The target was a DUF6879 domain-containing protein from Actinomycetes, with this sequence: MDLLTGDDFTDLFRTFEHTAFRLETRAAYGIPEEDEPFQRFLRGEEPPSDWLRPWLDLITEQTRQGKRVERVRLIDEPPSDYLRFEVWSTPLNLQAGEDIRYLPRRRALELQLPKYDYWLFDSRRLAMMHFDHAGRFQGAEIVEDPRTVVQHAYWRDTAWHYATPYQAFVES

The starting binder was a helical miniprotein of 80 residues: MSLDGLQEIITNKKLSPEEKVEELMYVIFQLDEKELKIYLKVKSEFKRKTGRTPYSQINDIKAMIEFVEELFRRIRESEK

A model of the two together, with the target as the first chain:
Amino acid sequence: MDLLTGDDFTDLFRTFEHTAFRLETRAAYGIPEEDEPFQRFLRGEEPPSDWLRPWLDLITEQTRQGKRVERVRLIDEPPSDYLRFEVWSTPLNLQAGEDIRYLPRRRALELQLPKYDYWLFDSRRLAMMHFDHAGRFQGAEIVEDPRTVVQHAYWRDTAWHYATPYQAFVES
Amino acid sequence: MSLDGLQEIITNKKLSPEEKVEELMYVIFQLDEKELKIYLKVKSEFKRKTGRTPYSQINDIKAMIEFVEELFRRIRESEK
């Protein structure tokens, strides 16, 4: 199995034409660049955000062209410290033009959503994301089979419909 | 699958928005591979144009009728 990694994976976000959607299903991700920011967050200190800049700059370039970047994040109740940290950083993603919503995991199970992460580009190209047991991203398998894509597009639409937009989520 | 059948789902006042989407998708999943490619293209164009998903559009009867009419128009054109 040939997985896209590194710059090949990042290029998906430079070359999509109209829309990108992410389903996030894990309780936590093993992102080394988050280690220090997360520890500072836990201590009540202002976490550094410079590590996000490459991603935020890339996405801002896309959304300023009118492209849409959407996410649904599955959450546990009550929220873990890791989720609280992700929510803290979400305004930065929103400033870049991302649209992010939150969905309780128990609801996702009732809706029979998949238990794995994916990006869906232009409603026709899937990047099926692979993670190890520690939540470290291993790469993405590209899938364009129409029947598989239609299923994931329906899951995206379902997740998006039932998920709570960021502002409503933080005000609840 | 027929255009009239889809339009009956869209206009059915006894179905909730969620039930309408479910019934429409049951029909869509029956399409063959060529038709599914057309469905995905039309769907992507409508999402790009409106920023909406079927759940958010389903109560806009006019928009949903336009969507299914365009889908069928393209399916019929592909059969020539």

The site lay mainly along one target helix, from P146 to Y162. Near its start, P146, V149 and V150 offered a nonpolar surface beside R147. Y154 stood in the middle, and the more polar D157, T158 and H161 followed. All structures and outcomes here were computed, so each verdict reflects a predicted interface rather than a measured affinity.

The binder met this site with E18, M25 and F29 from its second helix, one face of its third helix from E33 to R48, and P54 and Y55 from its fourth. Each mutant was made from the best design so far, called the baseline, and compared with it. All changes were in the binder.

The first mutant, L31→K/R48→S/Y55→H, gave a large predicted loss. In the starting design, the backbone of loop residue L31 hydrogen-bonded to target R147, and R48 hydrogen-bonded to target H18. Y55 lay against target D157, T158 and H161 and formed a hydrogen bond with T158. The mutant could not be placed reliably on the target, so its contacts were unknown. Shorter side chains at 48 and 55 may have fallen short of their partners, but no single change could be blamed.

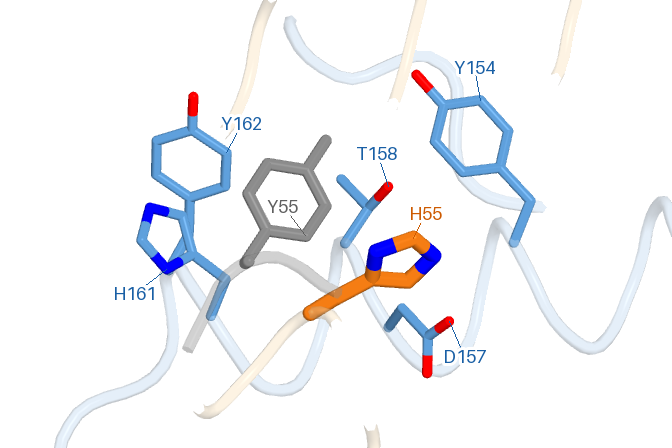
Y55→H overlaid on the starting pose near target Y154, D157, T158, H161 and Y162, with the old side chain gray, the new one orange and target residues blue. These views use one predicted model apiece and draw its polar contacts as dashes; a bond that most other predictions lack is treated as absent in the text.

With L36→D alone, computed binding went down steeply. L36, on the third helix, had rested against target R147 and V150, and the aspartate version had no dependable docked position. Aspartate pays heavily to shed its water, so the likely problem was a charge where hydrocarbon had covered a valine. The nearby positive R147 apparently did not compensate.

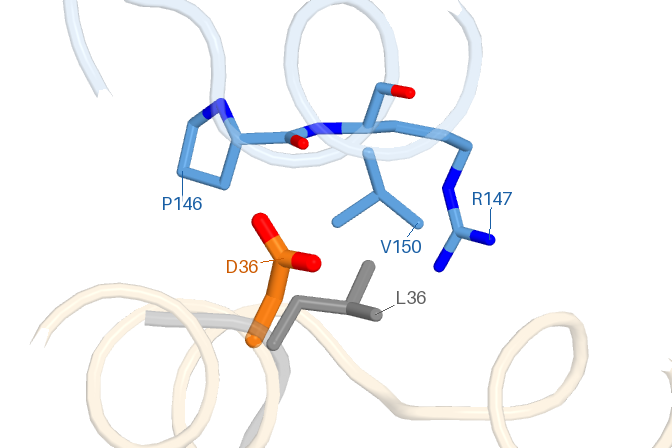
L36→D overlaid on the starting pose, beside target P146, R147 and V150.

S56→D, in the fourth helix, was expected to enhance affinity greatly. Neither serine nor aspartate kept a lasting contact with the target, and binder R48 even lost its hydrogen bond to target H18, so the contacts did not explain the result. Aspartate often stabilizes the first turn of a helix, and it may have steadied neighboring P54 and Y55. This mutant became the baseline.

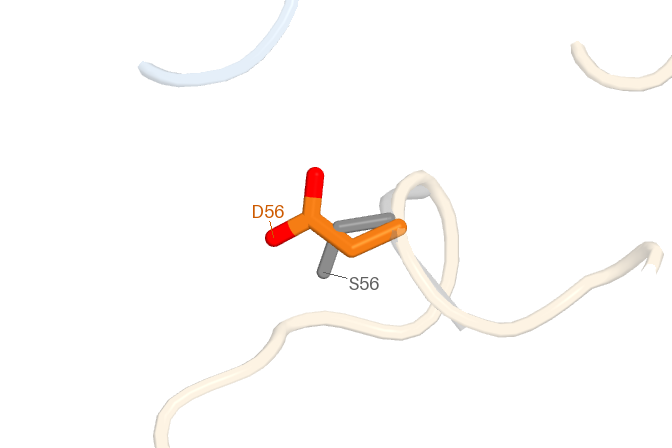
S56→D, with no target residue near enough to be drawn.

T53→S/N59→R brought a predicted gain. Loop residue T53 had leaned on target D157, whereas serine only grazed target W160. Position 59, in the fourth helix, had no regular partner before or after. Elsewhere, binder K47 was no longer close to target R68, which may have eased repulsion between the two positive charges. The credit could not be divided, and both changes were carried forward with D56.

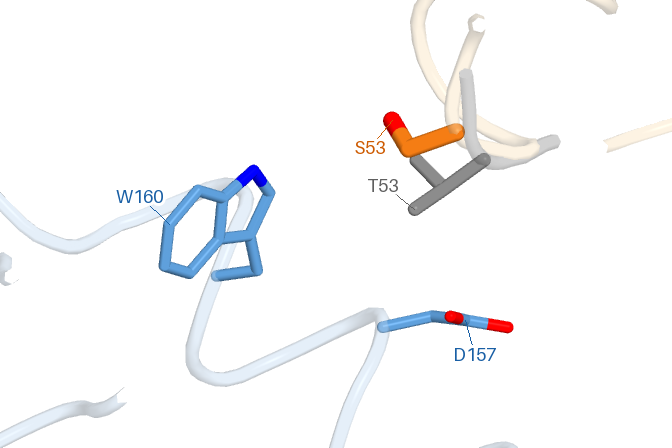
T53→S with target D157 and W160.

Computed binding went up with S44→A/K47→D/K62→P. On the third helix, alanine gave up the hydrogen bond from S44 to the backbone of target D122. K47 had formed a salt bridge with target E70 but also sat near the positive target R156, while D47 just brushed R156. Position 62, in the fifth helix, had no consistent contact in either form. Relief of repulsion or an effect of proline on the binder's shape may have outweighed the lost polar bonds. All three changes joined the baseline.

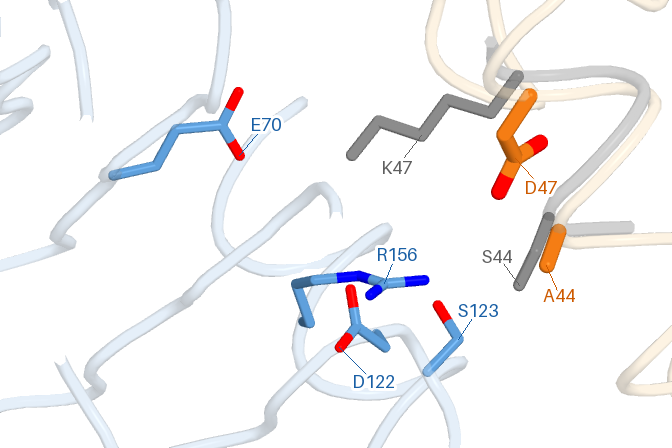
K47→D and S44→A among target E70, D122, S123 and R156.

The mutant E33→P/R52→Q/Y55→P was expected to be a weaker binder and was set aside. E33 had lain against target P146, close to the like-charged D145, and proline kept only a light touch on P146. Q52, in a loop, made a glancing contact with target R68. P55 still met target D157 but lost the tyrosine's contacts with T158 and H161. That made the missing ring a plausible cause, though this mutant alone could not establish it.

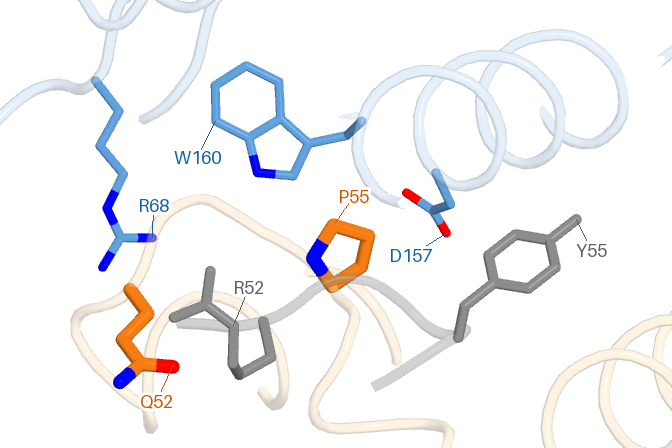
Y55→P and R52→Q near target R68, D157 and W160, with the old binder overlaid on the new pose.

E22→F/L31→V/L40→M made the design far less likely to bind, by the model. F22, on the second helix, spread over target Y154, D157 and T158, where glutamate had hardly reached Y154. V31 kept the backbone hydrogen bond to target R147. L40 had covered target V149 and V150, while M40 met R124, P146 and V149. The binder shifted, breaking the hydrogen bond from its E18 to target H161 and pulling its Y39 off target V150. The larger side chains may have forced this move, gaining contacts at the expense of the original fit. The baseline stayed.

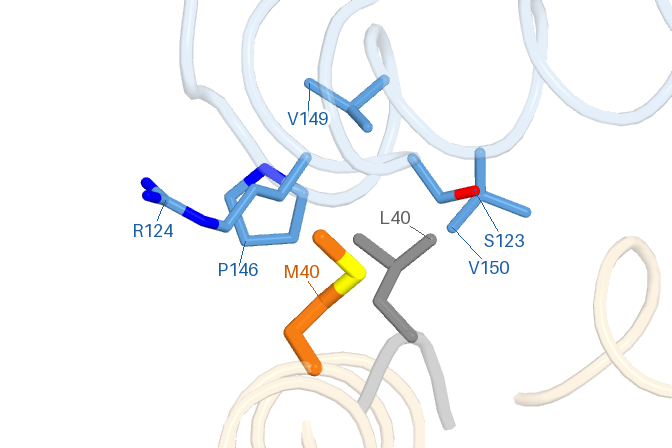
L40→M with target S123, R124, P146, V149 and V150.

M25→I/K43→F/P54→G was expected to reduce affinity and was not kept. I25 still lay against target Y154. F43 touched target S123 and R156 but could not replace the lysine's salt bridge to D157, and G54 retained little of the proline's contact with that same aspartate. Binder F29 also came off target Y154, and binder L36 off target V150. Looser nonpolar packing and a more flexible fourth helix could both have contributed.

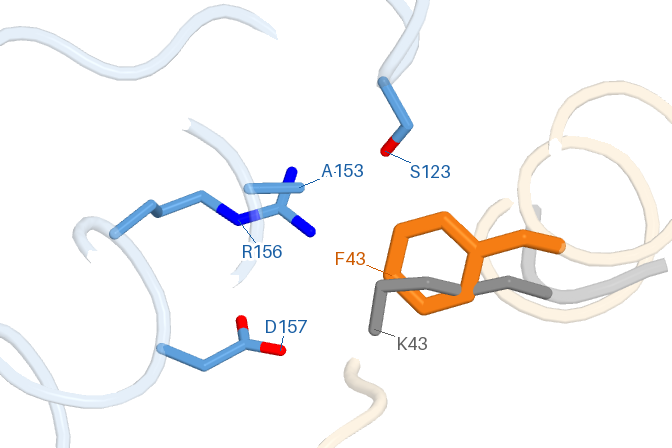
K43→F beside target S123, A153, R156 and D157.

V21→I/E33→D/K37→E left computed binding about the same, and the baseline stood. Position 21 skimmed target Y154 with either side chain. D33 remained near target D145 but added a salt bridge to R147, and E37 rested on target P146 as lysine had. Tolerance of that charge reversal suggested that position 37 used mainly the hydrocarbon stem of its side chain. Binder Y55 lost its contacts with target T158, including the hydrogen bond, at no evident net cost.

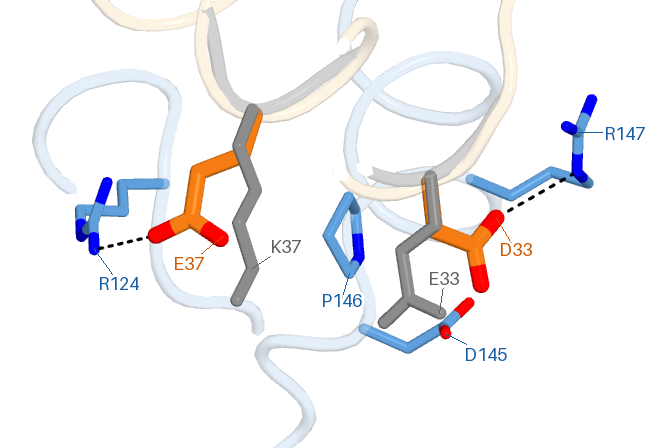
E33→D and K37→E with target R124, D145, P146 and R147.

L36→M/Y39→R produced a large predicted loss and was dropped. Both original residues had covered target V150 from the third helix, with L36 also against R147. No trustworthy arrangement emerged for the mutant. As with L36→D, a charged group had been introduced beside the valine, a likely mismatch, although the methionine might have shared responsibility.

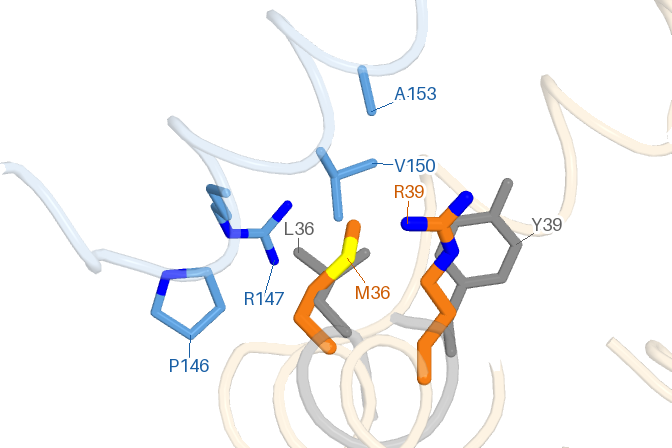
L36→M and Y39→R with target P146, R147, V150 and A153.

The pair I28→V/L36→A was expected to give a much weaker binder. A36 touched target P146 as well as R147 and V150, and V28, on the second helix, met target Y154 where isoleucine had grazed V150. These contacts came with a shifted pose, in which binder F29 lost both its backbone hydrogen bond to target R147 and its hold on V150. Trimming two nonpolar side chains probably removed bulk that had kept the helices in register. Neither change was retained.

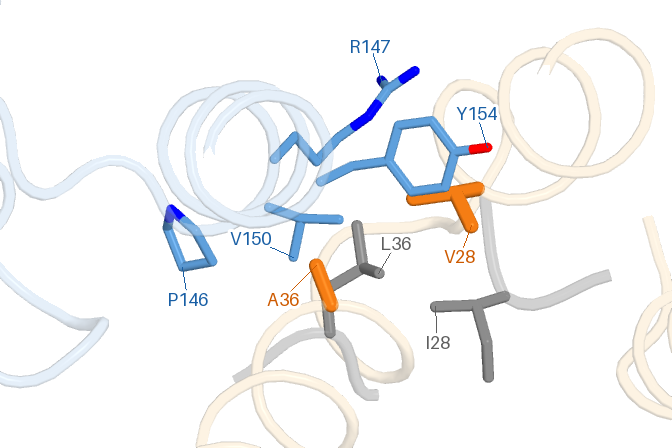
L36→A and I28→V with target P146, R147, V150 and Y154.

L31→M/R52→Q made no real difference to predicted affinity and was not adopted. M31 preserved the hydrogen bond to target R147, as valine had, which made sense for a bond formed by the backbone. Position 52 had no persistent target contact as either arginine or glutamine.

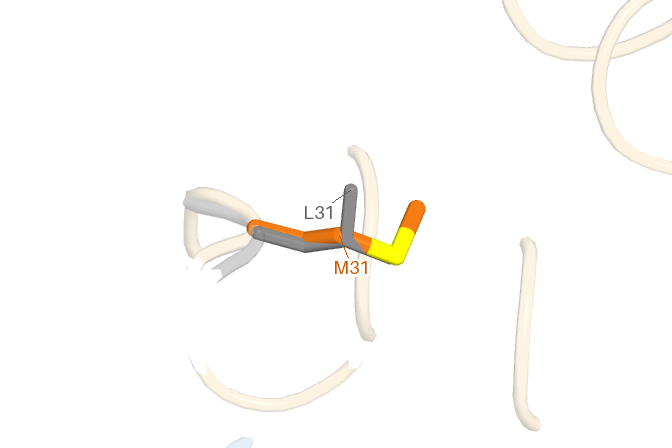
L31→M, with no target residue within drawing range.

With A44→G/R48→Y, computed binding went down, leaving the baseline in place. Y48 lay against target H18 as arginine had, and position 44 had no stable contact either way. The differences appeared further along the third helix, where L36 left target V150 and K43 moved away from target R156 and D157. Glycine tends to loosen helices and may have done so here, but its effect was not separated from the tyrosine's.

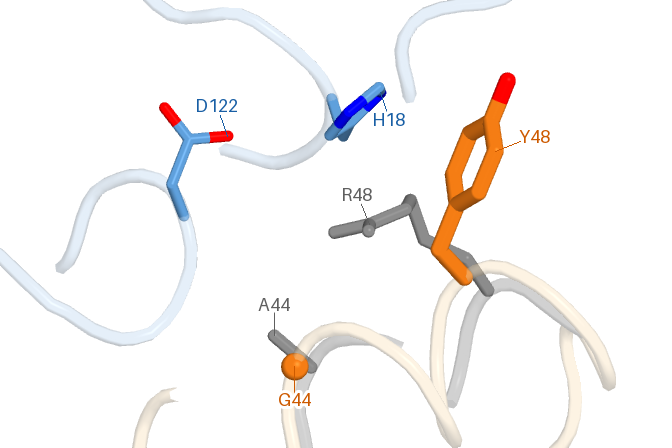
R48→Y and A44→G near target H18 and D122.

E33→P on its own was neutral for predicted binding. Proline removed the negative charge near target D145 and made only faint contacts with P146 and R147. Its place at the start of the third helix, where proline often fits, may explain the tolerance. The change was not kept, but it clarified E33→P/R52→Q/Y55→P. Since R52→Q had also appeared in a neutral mutant, Y55→P was the likeliest source of that predicted loss.

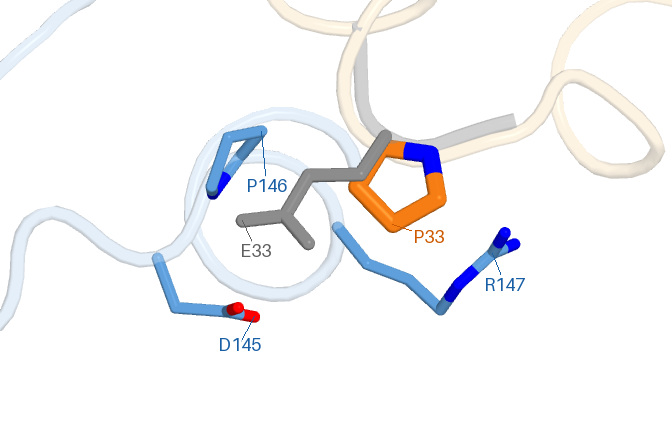
E33→P beside target D145, P146 and R147.

E33→D/I58→V was about as likely to bind as the baseline, by the model, and did not replace it. D33 again paired with target R147 while staying near D145, so attraction and repulsion may have roughly balanced. Position 58, in the fourth helix, did not engage the target consistently in either form. Binder K43 lost its salt bridge to target D157 along with its proximity to R156, suggesting that this pairing was dispensable.

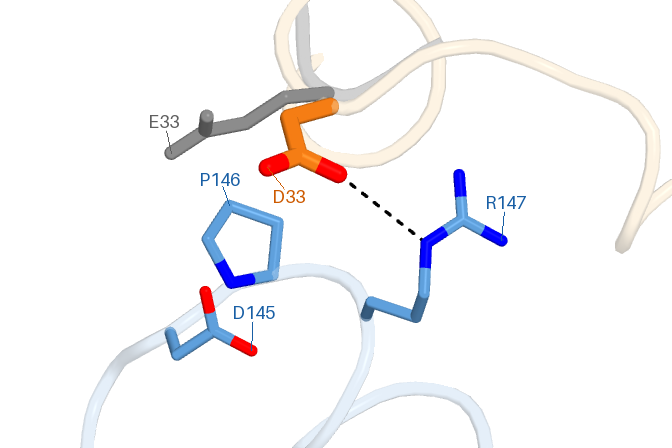
E33→D beside target D145, P146 and R147.

E33→K/L36→M/Y55→E resulted in a predicted loss. K33 turned the repulsion with target D145 into a salt bridge, and M36 kept the leucine's partners while adding target P146. E55 hydrogen-bonded to target H161 but no longer covered D157 or T158. Binder E18 lost its own bond to H161, and binder F29 parted from target Y154. A carboxylate was plausibly a poor substitute for an aromatic ring beside the acidic D157, though the other changes could not be cleared. None was carried forward.

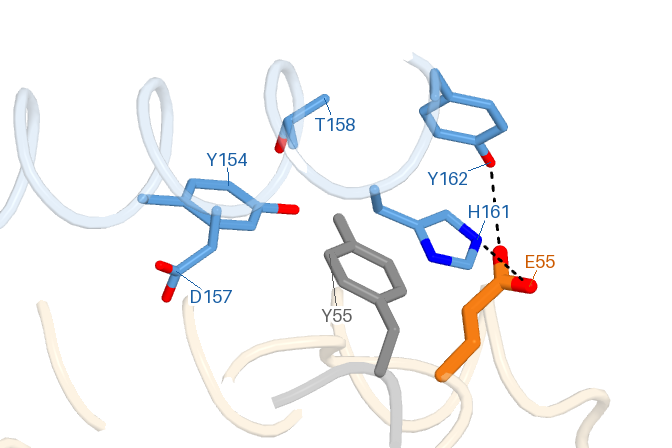
Y55→E with target Y154, D157, T158, H161 and Y162.

The best design overall carried S44→A/K47→D/T53→S/S56→D/N59→R/K62→P and was expected to be a far stronger binder than the start, with a confidently predicted interface. Its sequence was: MSLDGLQEIITNKKLSPEEKVEELMYVIFQLDEKELKIYLKVKAEFDRKTGRSPYDQIRDIPAMIEFVEELFRRIRESEK

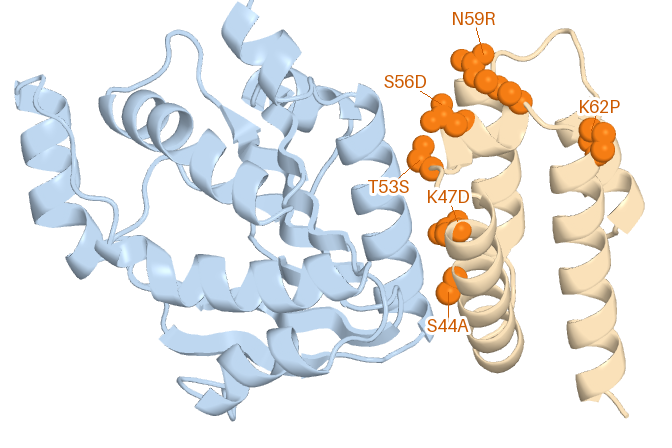
The whole final complex, with the target pale blue, the binder pale orange and the side chains that differ from the start as orange spheres.

The predictions favored a binder that covered target V149 and V150 with well-fitted nonpolar or aromatic side chains, here L36, Y39, L40 and F29, with M25 and F29 against target Y154. The most direct evidence was at position 36, and every mutant that replaced its leucine had lower computed binding. At one end of the site, the backbones of binder residues 29 and 31 held target R147. At the other, binder E18 bonded to target H161, P54 met D157, and Y55 spanned D157 to H161. Tyrosine appeared preferable at 55, although it was never changed alone.

Binder positions 33, 37 and 52 were more forgiving, and added salt bridges did not reliably raise predicted affinity. The predicted gains came from changes at or beyond the rim of the interface, most clearly aspartate at 56. The predictions therefore favored keeping the central contacts and adjusting their surroundings. They argued against charge beside target V150 and, more tentatively, against resizing the central nonpolar side chains or putting glycine in the contacting helices.